How does a protein grip an exposed stretch of β-strand? The backbone offers hydrogen bonds that water can supply just as readily, and the small side chains along it give little surface to bury. That is the problem at this site on a PKD domain-containing protein from Kineococcus, where a strand runs beside a helix bearing charged residues.

The target's sequence is: MLLPVVTASDLRRLPLSGGLPAVQPGSGRVGINVPVNVYARAEPLTVSATVLGFPVRIRATPVSYTWDFGDGASLGPTRDPGAPYPRMRTTHTYARPGTYAVSLSTTYAGEYSVAGGEWLDIQGTVAVESSPVDLTALAATNVLVAP

The starting binder, a nanobody, is: AVQLQASGGGFVQPGGSLRLSCAASGFTSDTDIDGWFRQAPGKEREFVSAILRSDGSTYYADSVKGRFTISRDNSKNTVYLQMNSLRAEDTATYYCARARIYGGLVVFHYLWYDVWGQGTQVTVSS

Backbone model:
């Protein structure tokens, strides 16, 4: 009897998140030259499944993060998911006013157990991209009412 | 696009029975598995049962095994869930769902299923 092997293709078919990115300030508006804090809220996912009729458990764990800030800059791959304010470990500063799309690519490694057996590594990893989070960078100006 | 509608819910005493139906309309040739899920207030949607279209293989959550039976009538494009020996903890909104199978993988998590319908309420009064 051949036992099933869970592959990276199987891991890709799991409902993995793109990391549930968060940006601070939560308003989505920030001054130019002021740091924006970003962090991921991805959690491990464990599911019960069958592969070719065999009962399996599959466990996908976030192992790295890559940010695209929408202005040509990126951060990562990094193992640090970041943290909410005040422990701002992953930040970005926009130099020009504009609207930017911030996205996160979260890379998952997988493990599986066939019929309650030992957990085995899935060969390879899967990267999942988040939906973008819009962020508006504003010039810091004082606007006087014209007479 | 495929539309699913679960029906057959209602109020029942503990130990009673209900039969749920899931009728599909529209295009369905791209789905390989029919599933039942349920959601109680404040809880995450959980797997109940599934049936493969290819060979009729069935799967059940441990909490319903022996009490619930899933079946399919291909001529009516309808899936049934026979629920016997109902308990208070079976109270939930029941949903049917469909998904495509790739590489022999069947996942018992609600996020894996692509096609959903409106649910039907099952209430088991104590």
């Amino acid at each position: 009897m051949l036992l099933p092997v869970v592959t990276a293709s199987d891991l890709r078919r799991l409902p993995l998140s793109g990391g549930l990115p968060a940006v601070q300030p939560g308003s989505g508006r920030v001054g130019i030259n002021v740091p924006v804090n970003v962090y991921a809220r991805a959690e491990p996912l464990t599911v019960s499944a069958t592969v070719l009729g065999f009962p399996v458990r599959i466990r996908a764990t976030p192992v790295s993060y890559t940010w695209d800030f929408g202005d040509g800059a990126s951060l990562g791959p990094t193992r640090d998911p970041g943290a909410p304010y005040p422990r701002m470990r992953t930040t970005h500063t926009y130099a020009r006013p504009g609207t930017y799309a911030v996205s996160l690519s979260t890379t998952y490694a997988g493990e599986y157990s066939v019929a309650g057996g030992e957990w085995l590594d899935i060969q390879g990893t899967v990267a999942v991209e988040s939906s973008p989070v819009d962020l508006t960078a504003l010039a810091a100006t004082n606007v006087l009412v014209a007479p | 696009a495929v539309q699913l509608q679960a029906s057959g819910g209602g109020f029942v005493q503990p130990g009673g029975s209900l039969r749920l139906s899931c009728a599909a309309s529209g295009f369905t040739s791209d789905t390989d598995i029919d599933g039942w899920f349920r959601q109680a207030p404040g809880k995450e949607r959980e797997f109940v049962s599934a049936i493969l279209r290819s060979d009729g293989s069935t799967y059940y959550a441990d909490s319903v095994k022996g009490r619930f039976t899933i079946s399919r009538d291909n001529s009516k494009n309808t899936v049934y869930l026979q629920m016997n020996s109902l308990r208070a903890e079976d109270t939930a909104t029941y949903y049917c769902a469909r998904a495509r199978i790739y590489g022999g993988l069947v996942v018992f998590h609600y996020l894996w299923y692509d096609v959903w319908g409106q649910g039907t309420q099952v209430t088991v009064s104590s």

Numbering runs sequentially along each chain and follows no antibody scheme. All structures and outcomes here come from computation and interface scoring, with nothing measured by experiment.

In the starting model, the binder's CDR3 lies along the strand, with G104, V106 and F108 making backbone-to-backbone hydrogen bonds to target L52, T50 and S48, respectively. Each variant is made from the best design so far, the incumbent, and compared with it.

What does Y59->H + F108->M do, given that Y59 in CDR2 rests on target T50 and F108 covers target S48, A49 and T50? The variant is far inferior by the score and has no reliable predicted pose. Losing aromatic cover over the strand may be the cause, though neither substitution is tested alone.

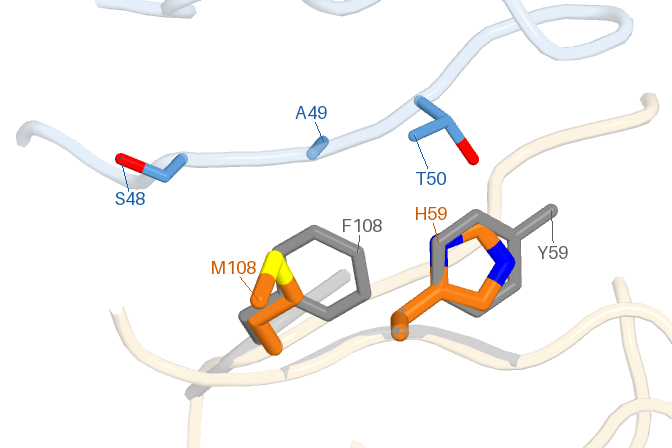
Y59->H + F108->M is overlaid on the earlier pose near target S48, A49 and T50, with old side chains gray, new ones orange and target residues blue. Throughout, dashed lines are the polar contacts of just the one model drawn; the discussion ignores those that don't recur across predictions.

And V107->H + F108->M, which changes the same phenylalanine along with a valine touching target L14 and V47? This too is far inferior by the score, with no dependable placement. Polar histidine plausibly suits those hydrocarbon neighbours poorly, but the methionine could also be responsible.

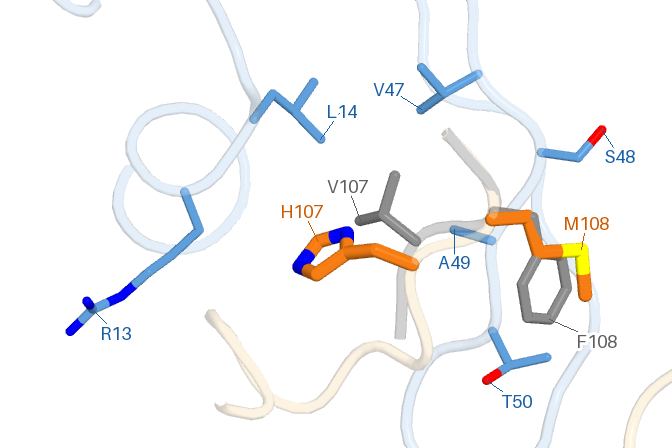
V107->H + F108->M is overlaid on the earlier pose near target L14 and V47 through T50.

L105 lies against target D10, and V106 pairs with the backbone of target T50, so what follows from L105->Y + V106->T? By the score, a far inferior design. Its contacts are uncertain, and either the bulky ring or threonine's added polarity might unsettle the loop.

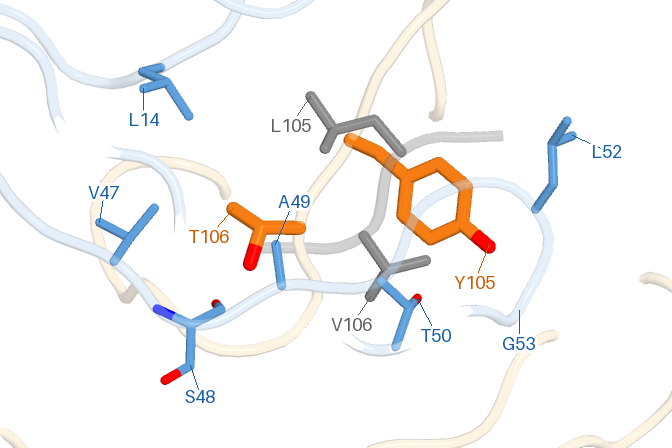
L105->Y + V106->T appears on the earlier pose beside target L14, A49, T50 and L52.

How do two amides fare in L105->N + W112->Q, replacing the leucine on target D10 and a tryptophan hydrogen-bonded to the backbone of target R13? They are far inferior by the score, and the model cannot place the binder with confidence. Both substitutions give up nonpolar surface, which may matter even beside charged residues.

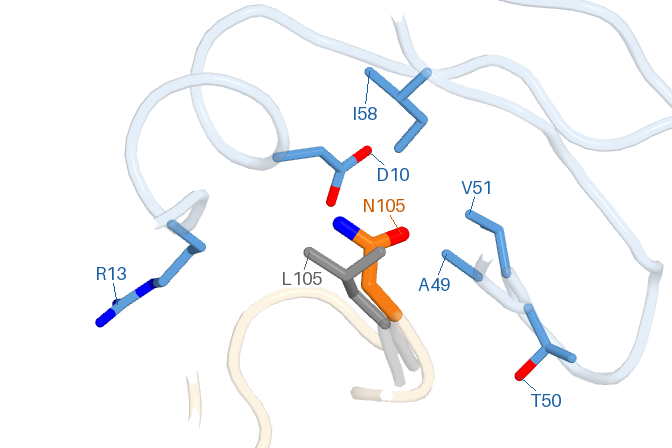
L105->N is laid onto the earlier pose near target D10, R13, V51 and I58.

What about G103->Y + G104->Y, where G103 only grazes target D10 and L52, and G104 bonds to that leucine's backbone? The pair proves far inferior by the score. No trustworthy pose emerges; two large rings may crowd the site or prevent a bend that glycine allows.

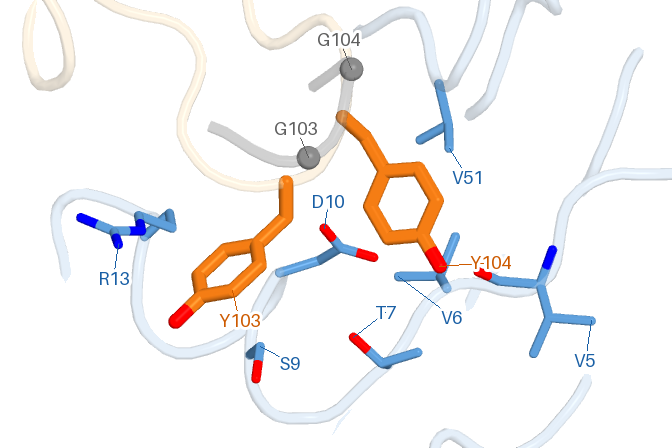
G103->Y + G104->Y is shown on the earlier pose near target D10, R13 and V51.

What does one added hydroxyl do in F108->Y, on the ring covering target S48, A49 and T50? It makes the design far inferior by the score and leaves its pose unresolved. Here the substitution stands alone, which suggests that the ring's tip has little room for extra length or a polar group.

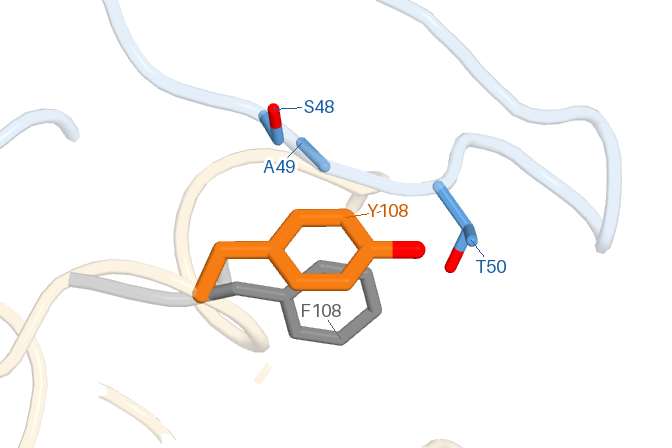
F108->Y is superimposed on the earlier pose at target S48, A49 and T50.

How does I101->V fare, trimming a CDR3 residue that has no steady contact with the target? It is superior by the score and becomes the incumbent. Valine has no steady contact either, so the contacts do not explain the gain; an effect on the loop's shape is possible.

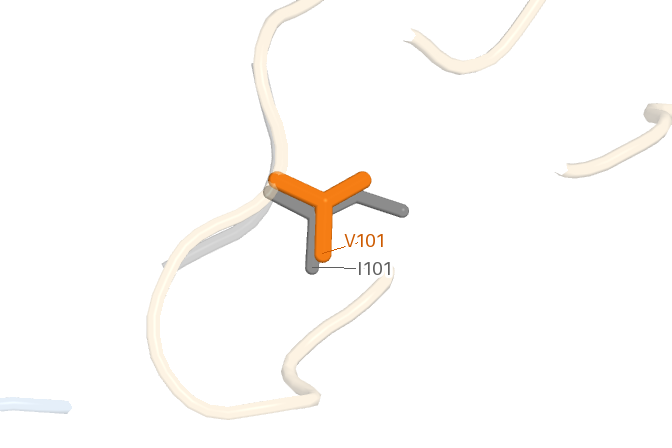
I101->V is shown with no target residue near enough to draw.

With V101 carried forward, what comes of Y102->W + L111->W, enlarging the residues that rest on target R13 and P15, respectively? The result is far inferior by the score. Its new contacts cannot be assigned reliably, but one or both indoles may be too large for the space.

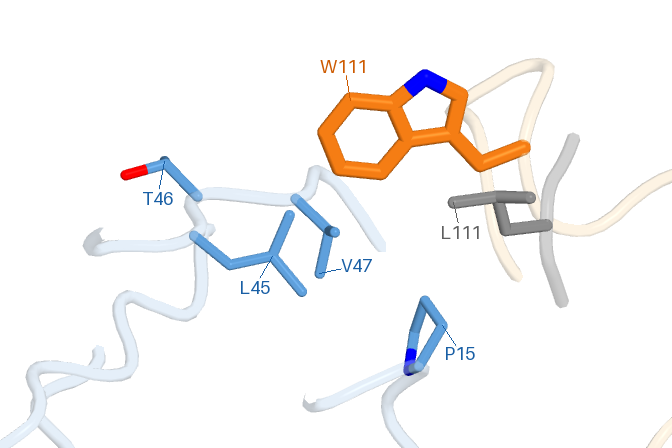
L111->W is shown beside target P15, L45, T46 and V47.

Suppose the rings on target R13 and on target S48 through T50 become other aromatics: how does Y102->F + F108->W compare? It is far inferior by the score, with no settled pose. An oversized ring at 108 would agree with the tyrosine result there, although the hydroxyl lost at 102 may contribute.

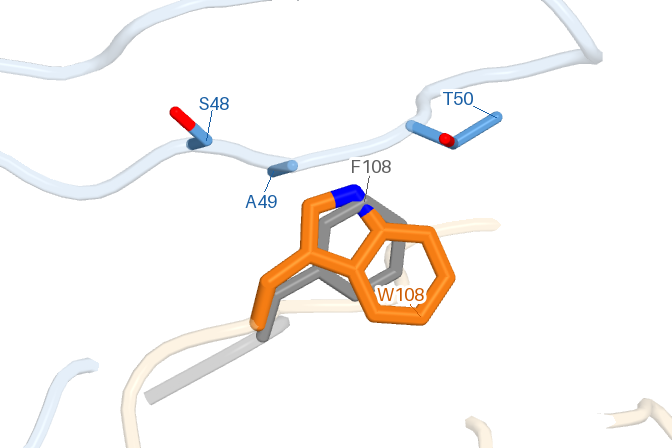
F108->W is shown with target S48, A49 and T50.

What if those same contacts are given to flexible, nonaromatic chains, in Y102->L + F108->M? Again the variant is far inferior by the score, and its position is uncertain. Flat rings may cover the target's arginine and strand better, but the two effects cannot be separated.

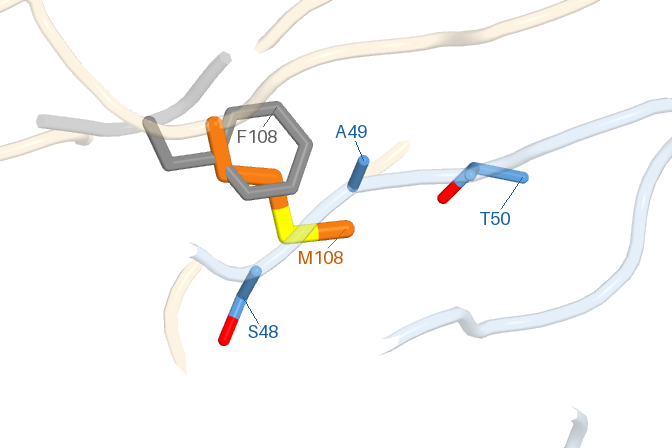
F108->M is shown against target S48, A49 and T50.

V106 bonds to target T50 through its backbone, so what happens with V106->S? This single substitution is far inferior by the score and yields no credible pose. Serine keeps the same backbone groups, so valine probably contributes through nonpolar bulk or through β-branching, which favors an extended chain.

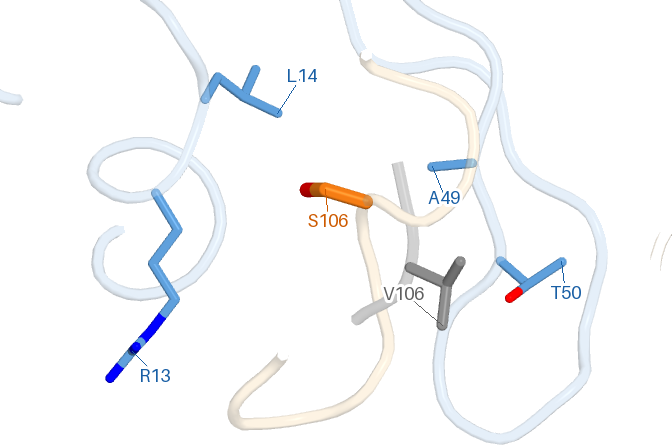
V106->S is laid onto the earlier pose near target R13, L14, A49 and T50.

How does a smaller, polar ring serve over target S48, A49 and T50, in F108->H? It is inferior by the score, though less severely than tyrosine. H108 keeps the backbone bond to target S48, still lies against target S48 and A49, and exchanges packing on target T50 for a hydrogen bond. Elsewhere, binder W112 loses its bond to the backbone of target R13. The new hydrogen bond apparently does not repay these losses.

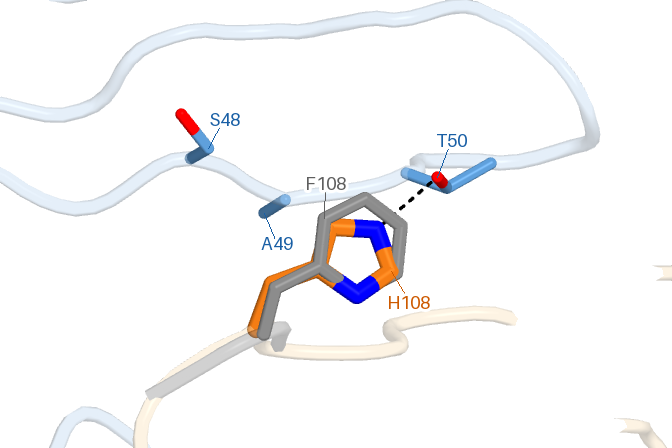
F108->H is shown next to target S48, A49 and T50.

What is the effect of V106->L + V107->Y, enlarging the valine paired with target T50 and the one touching target L14 and V47? By the score it is far inferior, and no clear binding arrangement is predicted. Leucine lacks β-branching and tyrosine may overfill the nonpolar patch; either could account for it.

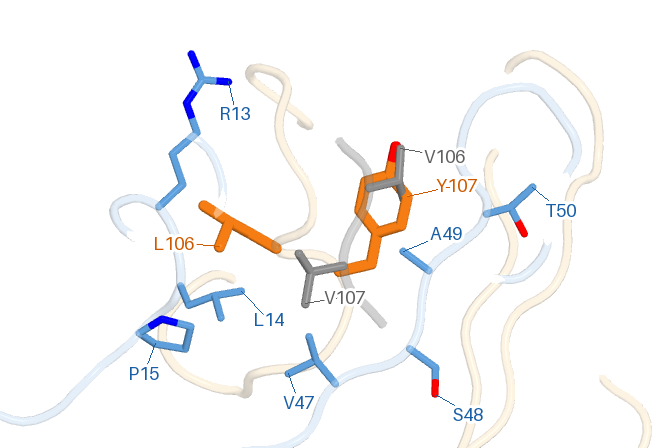
V106->L + V107->Y is shown near target L14, P15, V47 and T50.

Where does Y59->F + L105->M rank, with Y59 on target T50 and the incumbent's L105 against target D10 and R13? It is far inferior by the score. F59 still touches target T50, while M105 keeps target D10 but trades target R13 for V51, and binder W112 loses its hydrogen bond to target R13. A looser hold on the helix seems likely, though neither substitution can be singled out.

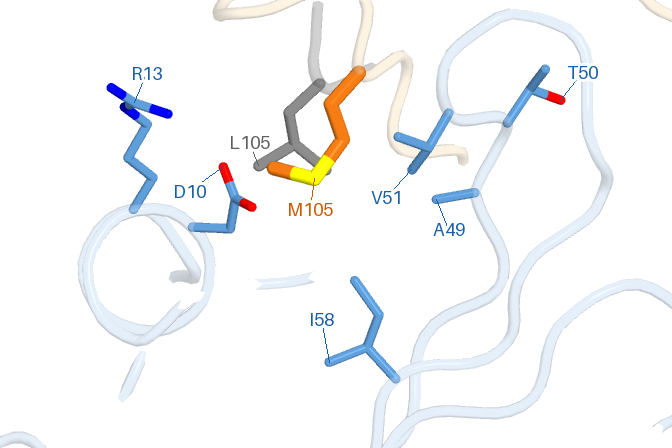
L105->M is shown among target D10, R13, V51 and I58.

What happens in CDR1 with T31->N + I33->V, where neither original residue consistently touches the target? The variant is superior by the score, and both substitutions join V101 in the incumbent. The new residues make no lasting target contact either, so the interface offers no explanation.

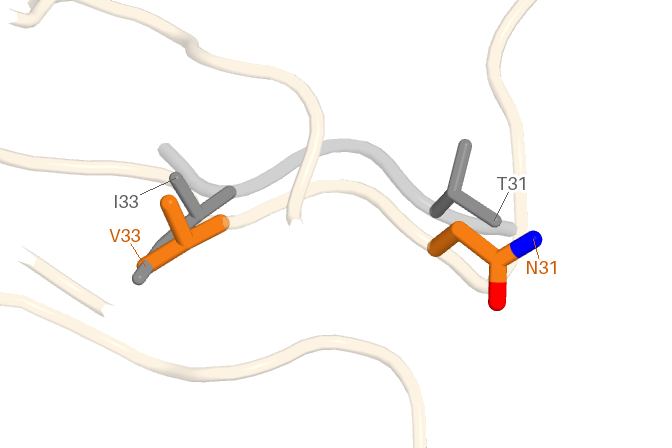
T31->N + I33->V is shown with no target residue within drawing range.

And G104->S + V106->I, at the residues whose backbones pair with target L52 and T50? Superior by the score, this variant becomes the incumbent. S104 hydrogen-bonds to the backbone of target L52 and also packs against that residue, while I106 keeps the backbone bond to target T50. Serine plausibly adds contact without crowding, and isoleucine adds nonpolar bulk while staying β-branched, but the credit belongs to the pair.

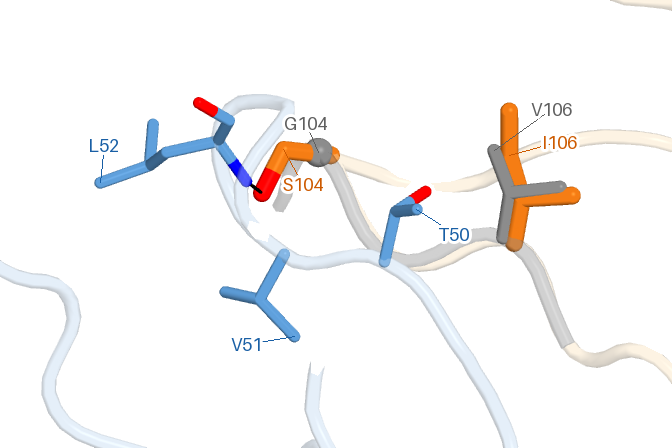
G104->S + V106->I is shown alongside target T50, V51 and L52.

H109 leans on the nonpolar target V47, so how does H109->M fare? It is far inferior by the score, with no reliable pose. A nonpolar neighbour does not guarantee that a greasier side chain will fit; histidine's flat shape or polar nitrogens may help organize the loop.

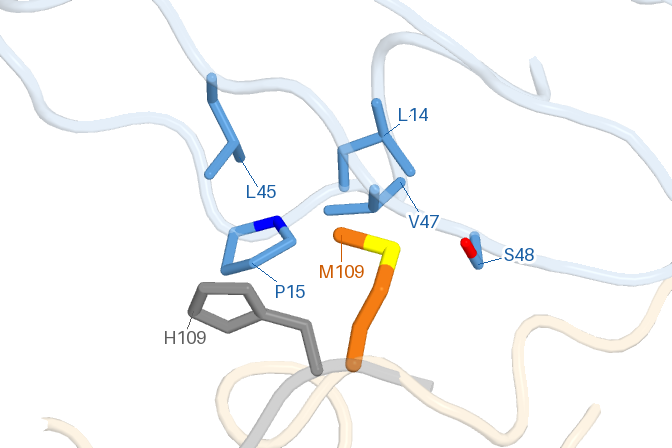
H109->M is overlaid on the earlier pose near target P15, L45 and V47.

What does L105->S + V107->G do, shrinking the side chains that now touch target D10 and V47, respectively? The design is far inferior by the score and cannot be placed with any certainty. Lost packing is a likely reason, and glycine may also loosen the paired strand.

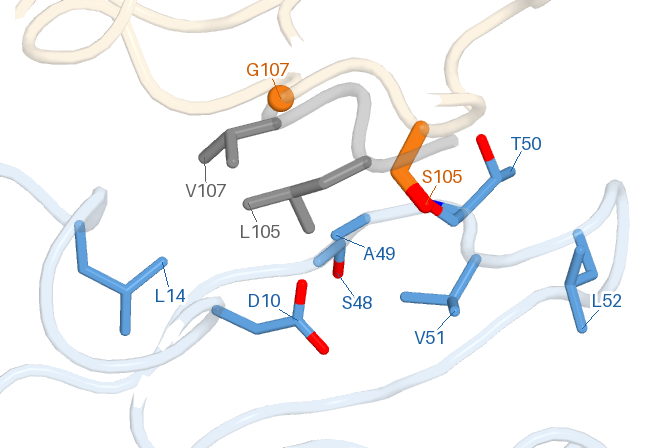
L105->S + V107->G appears on the earlier pose near target D10, L14 and S48 through L52.

The best design overall therefore carries T31->N + I33->V + I101->V + G104->S + V106->I. It is far superior to the start by the score, and its interface is predicted with confidence.

Its sequence is: AVQLQASGGGFVQPGGSLRLSCAASGFTSDNDVDGWFRQAPGKEREFVSAILRSDGSTYYADSVKGRFTISRDNSKNTVYLQMNSLRAEDTATYYCARARVYGSLIVFHYLWYDVWGQGTQVTVSS

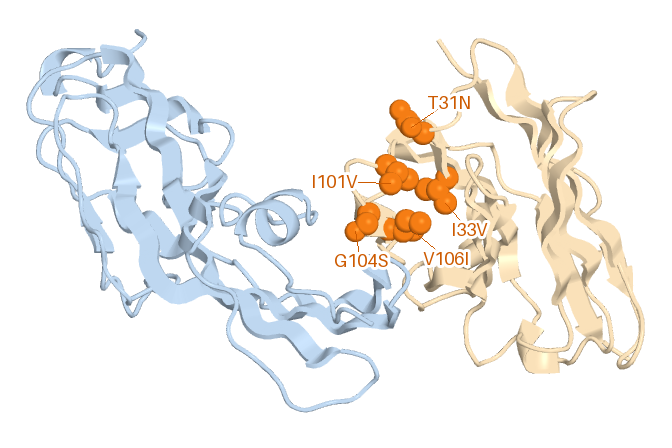
The whole final complex is shown with the target pale blue, the binder pale orange and the side chains that differ from the start as orange spheres.

What, then, does this target want? The predictions favor a CDR3 that hydrogen-bonds to the backbone of target S48, T50 and L52 and covers the surrounding surface with closely fitted side chains. On the binder, that means phenylalanine at 108, a nonpolar β-branched residue at 106 and a small one at 104, with I106 and S104 the best pairing tried. Histidine is preferred to methionine at 109, against target V47.

The favored design also keeps Y59 on target T50, L105 on target D10, V107 on target V47, L111 on target P15, and Y102 and W112 at target R13, although these positions are only tested in paired substitutions. Away from the contacts, the predictions favor V101, and N31 together with V33. They disfavor tyrosine or histidine at 108 and serine at 106 and, less conclusively, bulkier aromatics along the loop or the loss of its nonpolar side chains.